Mutating a minibinder against a Hyphomonas CC0125/CC1285 family lipoprotein

The target is a CC0125/CC1285 family lipoprotein from Hyphomonas, possibly one domain of it: MRIKRAVRQLALGAIILAASACASPTPYQPAIDGYGYSDRALSENRIEVIFHGNMWTAQEDVERYLLYRAAEIAERESAPAFRVADQETKIEEIIVPDPCHSPYYLTYFAYSITEVEEEFVARAEIELLRSPPVTPDVGIFETDTVLSDLADCTGS

The starting binder is: SSFLFDFTREEYLLIGRIRVEEMRKYVAEGVSDEKALLRALYQLFQPVLSREDLRKLMREAKKYQKKNPLSPDDPETPEKIADFLADFFENN

The two are predicted to dock like this:
């Protein structure tokens, strides 16, 4: 009881303090409550990487963070290079459209303008390369170069 | 993830008043009352809710606004926001 009340009071205090602050983009972080990077092994050398930004996070930032996370995974797996395939950045709506308010049916009832909050989500499949390629190719990145070039951009 | 907010009514009323002030800022920028409500709730709860729970909150707030239009100029709006949030967190 006292521990739960103290945690609740601290959560309320954090909420009040946040109300005094400007909105903040999602930082480079592991997915905490759905915002940040996540990765999933697809096979021995293929990993899906995702970065989900909040409404204040720029497209450039989610894409940069995706690339940096790919390099961190490649470094962990001792891969000197990696290939980025199927890279896609989507705009996801935080509010899912209600079928009952679809534009198709609005002409029969009442027309309302629905405003939607949008979040950028970058996704790619990476392939770990166990040997450096002989010839540079589009979509191939050197692991240590990406880590070095982007380290200051992640704000870690 | 089911994170339970067990706030008192007075705490929900404080949240309601703070969010009405934020709504008023958005409305002054030309944002509709509905979007002002959604942004005010997003700004406050995005750092403390999972995205799944945040999506649920946004969806239910939009439904509530359509049935119970909320204006930052209405003196009852803080209490209505408080009642909405109390009901939402009790049932989720």
């Amino acid at each position: 009881m006292r521990i739960k009340r103290a945690v609740r009071q601290l959560a309320l205090g954090a909420i009040i303090l946040a109300a005094s602050a400007c909105a903040s983009p999602t930082p480079y972080q592991p997915a905490i409550d759905g915002y940040g990077y996540s990765d999933r092994a697809l096979s021995e050398n293929r990993i899906e990487v995702i970065f989900h930004g909040n409404m204040w996070t720029a497209q450039e930032d989610v894409e940069r963070y995706l690339l940096y996370r790919a390099a961190e995974i490649a470094e962990r797996e001792s891969a000197p290079a990696f290939r980025v395939a199927d890279q896609e950045t989507k705009i996801e709506e935080i509010i899912v459209p209600d079928p009952c308010h679809s534009p198709y049916y609005l002409t029969y009832f009442a027309y309302s303008i629905t405003e939607v909050e949008e979040e950028f989500v970058a996704r790619a499949e990476i392939e770990l390369l166990r040997s450096p390629p002989v010839t540079p190719d589009v979509g191939i990145f050197e692991t240590d170069t990406v880590l070095s070039d982007l380290a200051d951009c992640t704000g870690s | 993830s089911s994170f339970l907010f067990d706030f008192t009514r007075e705490e929900y009323l404080l949240i309601g008043r703070i969010r009405v002030e934020e709504m008023r800022k958005y409305v002054a920028e030309g944002v509709s009352d509905e979007k002002a409500l959604l942004r005010a709730l997003y700004q406050l709860f995005q750092p403390v809710l999972s995205r799944e729970d945040l999506r649920k909150l946004m969806r239910e707030a939009k439904k509530y606004q359509k049935k119970n239009p909320l204006s930052p100029d209405d003196p009852e709006t803080p209490e209505k926001i408080a009642d909405f949030l109390a009901d939402f967190f009790e049932n989720n």

All structures and outcomes here come from computational prediction, not from laboratory measurement.

1. Leu49Lys + Ser50Asn changes the binder loop between helices 2 and 3, where Ser50 rests against target Asp33 and Leu49 grazes it. The mutant is predicted to weaken binding relative to the starting design. It cannot be placed reliably on the target, so its contacts are unknown, but adding a positive charge near that aspartate is apparently not enough.

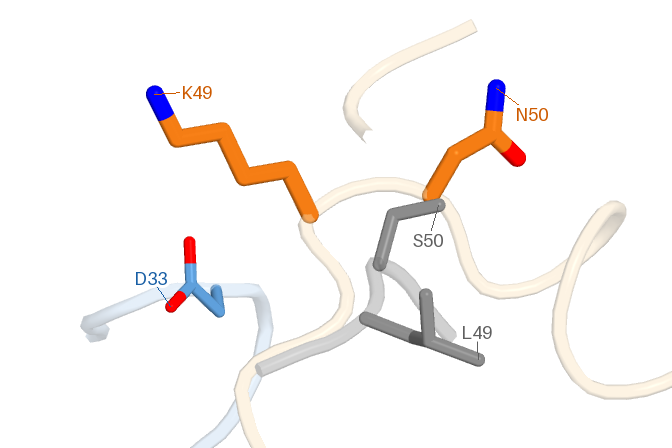
Leu49Lys and Ser50Asn beside target Asp33, with old side chains in gray, new ones in orange and the target in blue. The close-ups each come from a single predicted structure, whose polar contacts are dashed; a bond that most other predictions lack is treated as absent in the text.

2. Gln46Val + Ser50His + Arg51Tyr + Arg55Val alters the same loop and its flanking helices. Binder Gln46 hydrogen-bonds to target Asn54, and binder Arg55 touches target Ile94. Binder Arg51 forms salt bridges with target Glu92 and Glu119 and hydrogen-bonds to target His52 and the Asp33 backbone. The result is a predicted loss. No dependable complex emerges, perhaps because so much polar pairing disappears together.

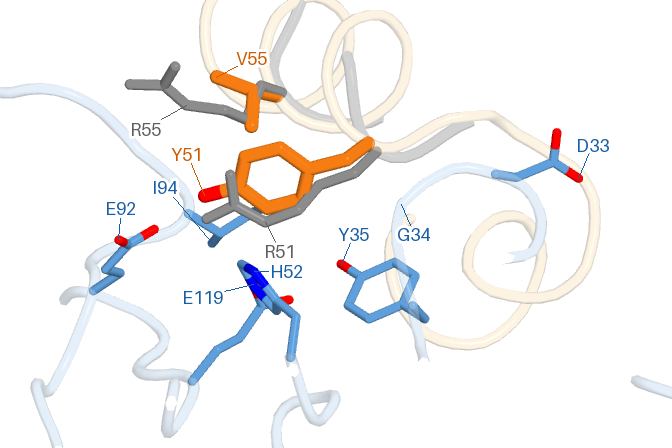
Arg51Tyr and Arg55Val overlaid on the earlier pose, near target Tyr35, His52, Glu92, Ile94 and Glu119.

3. Phe5Leu + Leu44Tyr faces a hydrophobic target helix. Phe5, in the binder's opening loop, brushes target Ala11 and Ile15, while Leu44 in helix 2 leans on target Ile15. The pair is predicted to be neutral and is not kept. Leu5 now meets target Leu12 and Tyr44 meets target Ile16, but binder Phe7 leaves target Arg8 and Ile15, and binder Asp6 loses its hydrogen bond to that arginine. The gains and losses plausibly cancel.

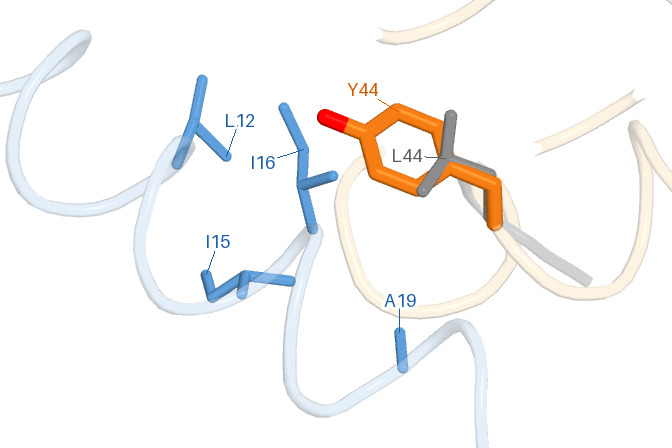
Leu44Tyr among target Leu12, Ile15, Ile16 and Ala19.

4. Arg39Gly + Gln46Met replaces helix 2 residues that form a salt bridge with target Glu117 and a hydrogen bond with target Asn54, respectively. This is expected to hurt. The binding mode becomes uncertain. Glycine may loosen the helix and methionine lacks glutamine's amide, so either could be responsible.

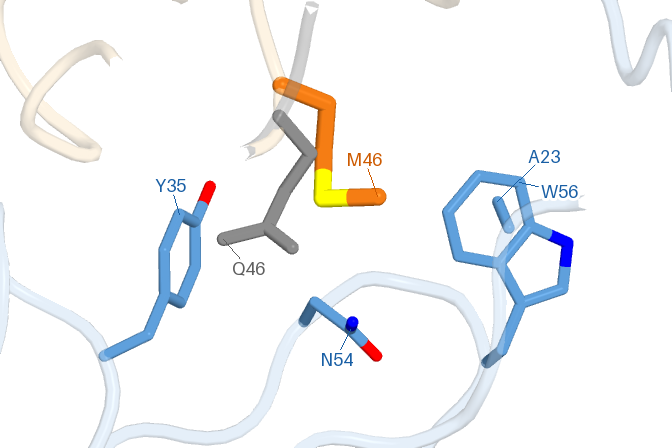
Gln46Met near target Tyr35, Asn54 and Trp56.

5. Tyr42Phe + Val48Trp + Arg51Tyr + Lys62Thr spans binder helices 2 and 3. Tyr42 lies against target Met55, Trp56 and Ile94, hydrogen-bonding to target Glu119 and the Met55 backbone. Arg51 holds its salt bridges, Lys62 skims target Ile95 and Thr114, and Val48 has no lasting contact. The combination is predicted to be deleterious. Without a trustworthy pose, lost polar bonds at binder positions 42 and 51 are only a suspected cause.

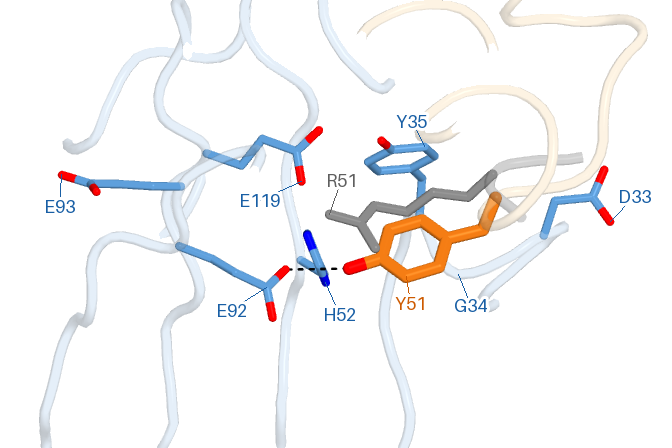
Arg51Tyr with target Asp33, Tyr35, His52, Glu92 and Glu119.

6. Lys35Arg + Tyr42Phe makes conservative swaps in helix 2, where Lys35 touches target Glu115 and Tyr42 bonds to target Met55 and Glu119. The mutant is expected to be a weaker binder than the starting design. Its placement is unresolved. Since arginine preserves the charge, the missing tyrosine hydroxyl seems the likelier cause, though it is not tested alone.

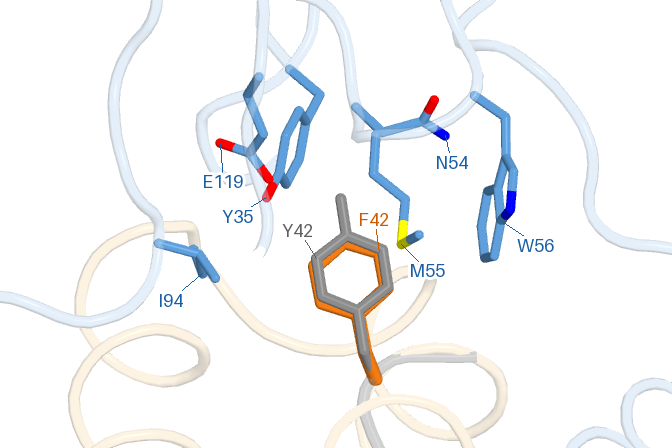
Tyr42Phe overlaid on the earlier pose, with target Met55, Trp56, Ile94 and Glu119.

7. Arg39Tyr + Arg55His replaces the helix 2 arginine paired with target Glu117 and the helix 3 arginine touching target Ile94. It is predicted to strengthen binding and becomes the best design so far. Tyr39 hydrogen-bonds to target Glu117 and lies against target Met55. His55 stays on target Ile94 and adds a hydrogen bond to target Glu119. Rings that combine surface contact with hydrogen bonding may suit this mixed hydrophobic and acidic patch better than flexible arginines. That seems to outweigh binder Arg51 and Leu54 slipping off target Ile94, and Arg51 losing its bond to target His52.

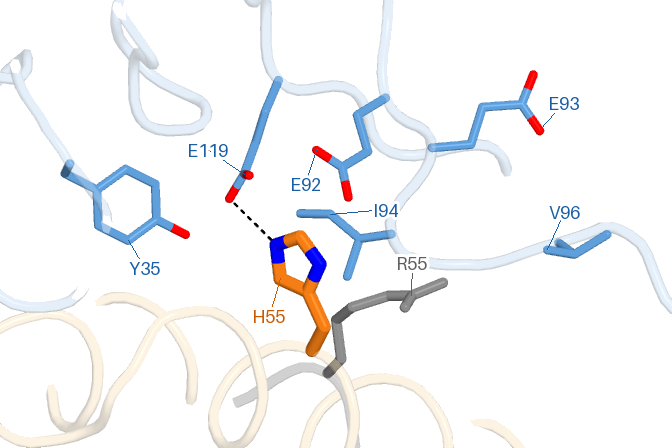
Arg55His beside target Tyr35, Ile94 and Glu119.

8. Tyr42Leu + Lys66Phe is made on this new background. Binder Tyr42 hydrogen-bonds to target Tyr35, Glu119 and the Met55 backbone, while Lys66 in helix 3 only grazes target His101. A large predicted loss follows, with no well-defined complex. Leucine offers neither ring nor hydroxyl, which fits the idea that position 42 needs more than hydrophobic bulk.

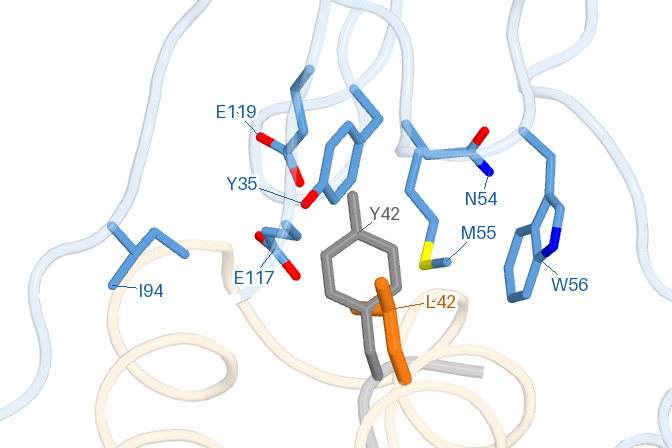
Tyr42Leu among target Tyr35, Met55, Trp56, Ile94 and Glu119.

9. Leu44Trp + Gln46Tyr puts large aromatics into helix 2, where Leu44 contacts target Ile15 and Ala19, and Gln46 touches target Tyr35 and bonds to target Asn54. The pair is predicted to be strongly deleterious. No reliable arrangement is found. Because tyrosine at position 44 is tolerated in mutant 3, losing the Gln46 amide is a reasonable suspect, although tryptophan may simply be too large.

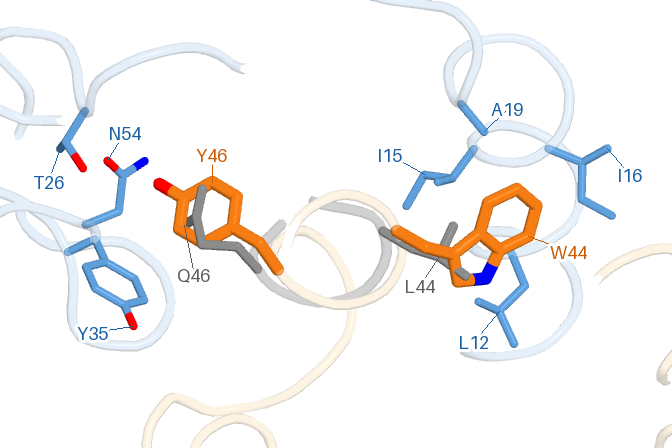
Leu44Trp and Gln46Tyr with target Ile15, Ala19, Tyr35 and Asn54.

10. Glu34Asp + Met58Leu shortens a helix 2 residue that brushes target Glu115 and reshapes a helix 3 residue lying across target Ile94 and Ile95. The predicted effect is neutral, and neither mutation is carried forward. Asp34 has no persistent partner, while Leu58 retains target Ile94, which may be enough hydrophobic cover here.

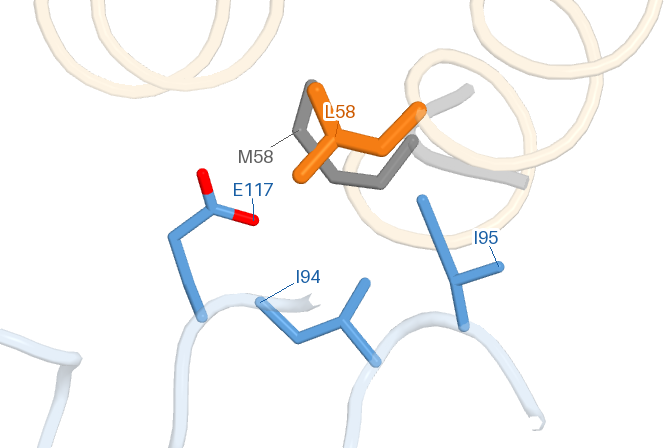
Met58Leu near target Ile94, Ile95 and Glu117.

11. Glu11Thr + Tyr42Lys + Leu49His + Leu54Phe reaches across the binder. Glu11 in helix 1 forms a salt bridge with target Arg8, Tyr42 sits against target Met55 and Trp56, Leu49 skims target Asp33, and Leu54 contacts target Tyr35. The mutant is expected to be a much weaker binder. Its pose is too uncertain to interpret, but losing the tyrosine and the salt bridge could each contribute.

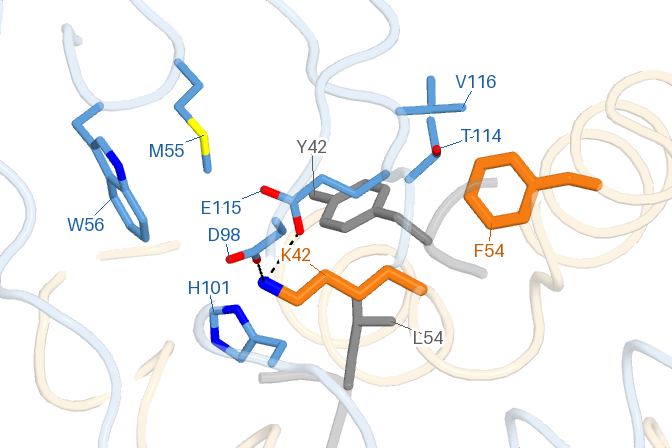
Tyr42Lys and Leu54Phe, shown with target Met55, Trp56, Asp98, His101 and Glu115.

12. Phe5Val + Lys35Leu + Pro47Ala + Glu52Ala changes lightly engaged binder residues. Phe5 grazes target Ile15, Lys35 brushes target Thr114, Glu115 and Glu117, and the others have no steady partner. The outcome is a large predicted gain, making this the best design so far. Leu35 settles against target Pro97, a sensible nonpolar match. Ala47 just reaches target Ala18, while Val5 and Ala52 make no lasting contact. Elsewhere, binder Glu34 bonds to the target Asp98 backbone, binder Phe7 gains target Ala11, binder Ile15 shifts from target Leu12 to target Ile15, and binder Ile18 leaves target Ile16. Removing proline may also steady helix 2, but no single mutation can be credited.

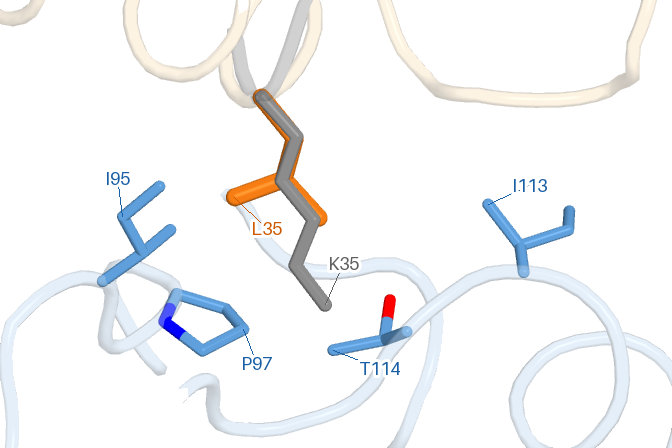
Lys35Leu near target Ile95, Pro97 and Thr114, with the old binder overlaid on the new pose.

13. Glu11Gln + Leu49Ser changes the helix 1 glutamate, which pairs with target Arg8, bonds to target Gln9 and touches target Leu12, along with a loop leucine grazing target Gly34. It is predicted to weaken binding sharply. No clear binding mode remains. Glutamine has a similar shape but no charge, suggesting that the salt bridge matters. However, every mutant altering Leu49 also fares poorly, so that leucine may support the binder's loop.

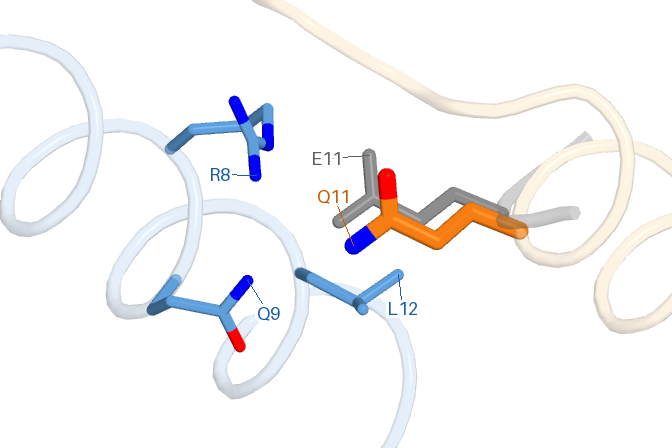
Glu11Gln overlaid on the earlier pose, beside target Arg8, Gln9 and Leu12.

14. Ile18Leu + Glu22Gln lies in binder helix 1, where Ile18 only just reaches target Ala19 and Glu22 makes no stable contact. The pair is predicted to be beneficial and is kept. Leu18 now rests against target Ala19, and Gln22 brushes it. Binder Gln43 gains a hydrogen bond to the target Ala18 backbone, while binder Gln46 leaves target Tyr35. Different branching and the removal of a charge may let the binder fit this alanine-rich stretch more closely.

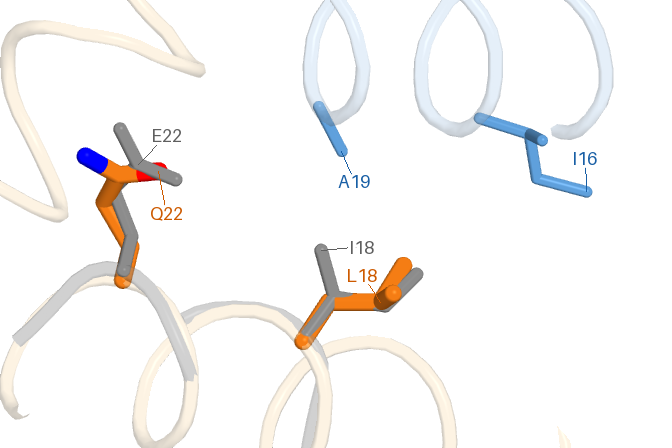
Ile18Leu and Glu22Gln beside target Ile16 and Ala19.

15. Glu11Gln + Ala47Gly + Leu54Arg + Lys62Leu involves binder helices 1, 2 and 3. Glu11 pairs with target Arg8, Ala47 skims target Ala18, Leu54 touches target Tyr35, and Lys62 bonds to the target Val96 backbone. The set is expected to hurt considerably and is dropped. The complex cannot be modelled with confidence. Losing the Glu11 charge is again a candidate cause, alongside a glycine in a helix and a charge replacing a nonpolar contact.

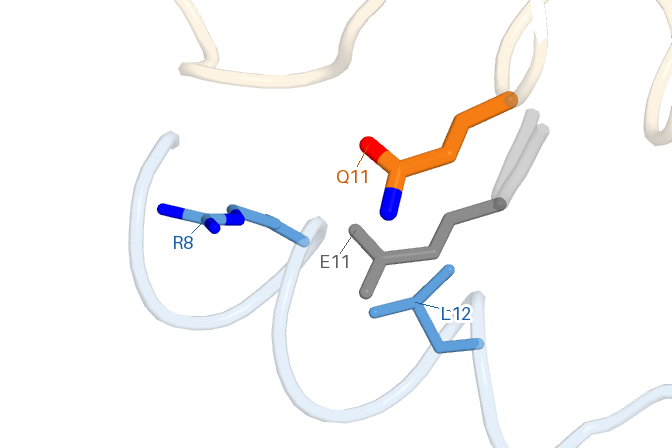
Glu11Gln with target Arg8 and Leu12.

The best design overall is mutant 14, which is predicted to bind far more strongly than the start, with a confidently modelled interface. It carries Phe5Val + Ile18Leu + Glu22Gln + Lys35Leu + Arg39Tyr + Pro47Ala + Glu52Ala + Arg55His.

Its sequence is: SSFLVDFTREEYLLIGRLRVEQMRKYVAEGVSDELALLYALYQLFQAVLSRADLHKLMREAKKYQKKNPLSPDDPETPEKIADFLADFFENN

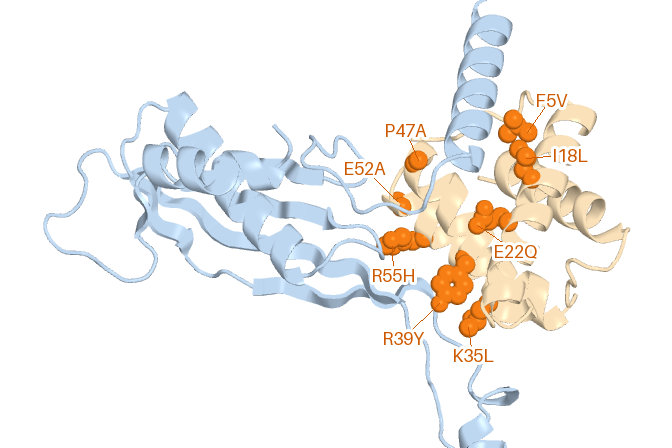
The final complex, with the target in pale blue, the binder in pale orange and side chains that differ from the start as orange spheres.

The predictions favor a binder that meets the target's strands and neighboring loops with hydrogen-bonding rings: Tyr42 at target Met55, Trp56 and Glu119, Tyr39 at target Glu117, and His55 at target Ile94 and Glu119. Beside these, they favor keeping the Gln46 amide for target Asn54, and Arg51 for target Asp33 through Tyr35 and His52.

Along the target helix, they favor an acidic Glu11 opposite target Arg8, with binder Phe7, Ile15, Leu18 and Leu44 covering the nonpolar face. Hydrophobic side chains also suit binder position 35 near target Pro97, position 54 near target Tyr35, and position 58 near target Ile94, where methionine or leucine serves.

The changes to avoid are replacing binder Tyr42, even with phenylalanine, neutralizing Glu11, giving up Gln46 or Arg51, and making Leu49 polar. Every mutant combines mutations, so these preferences for individual positions remain inferences.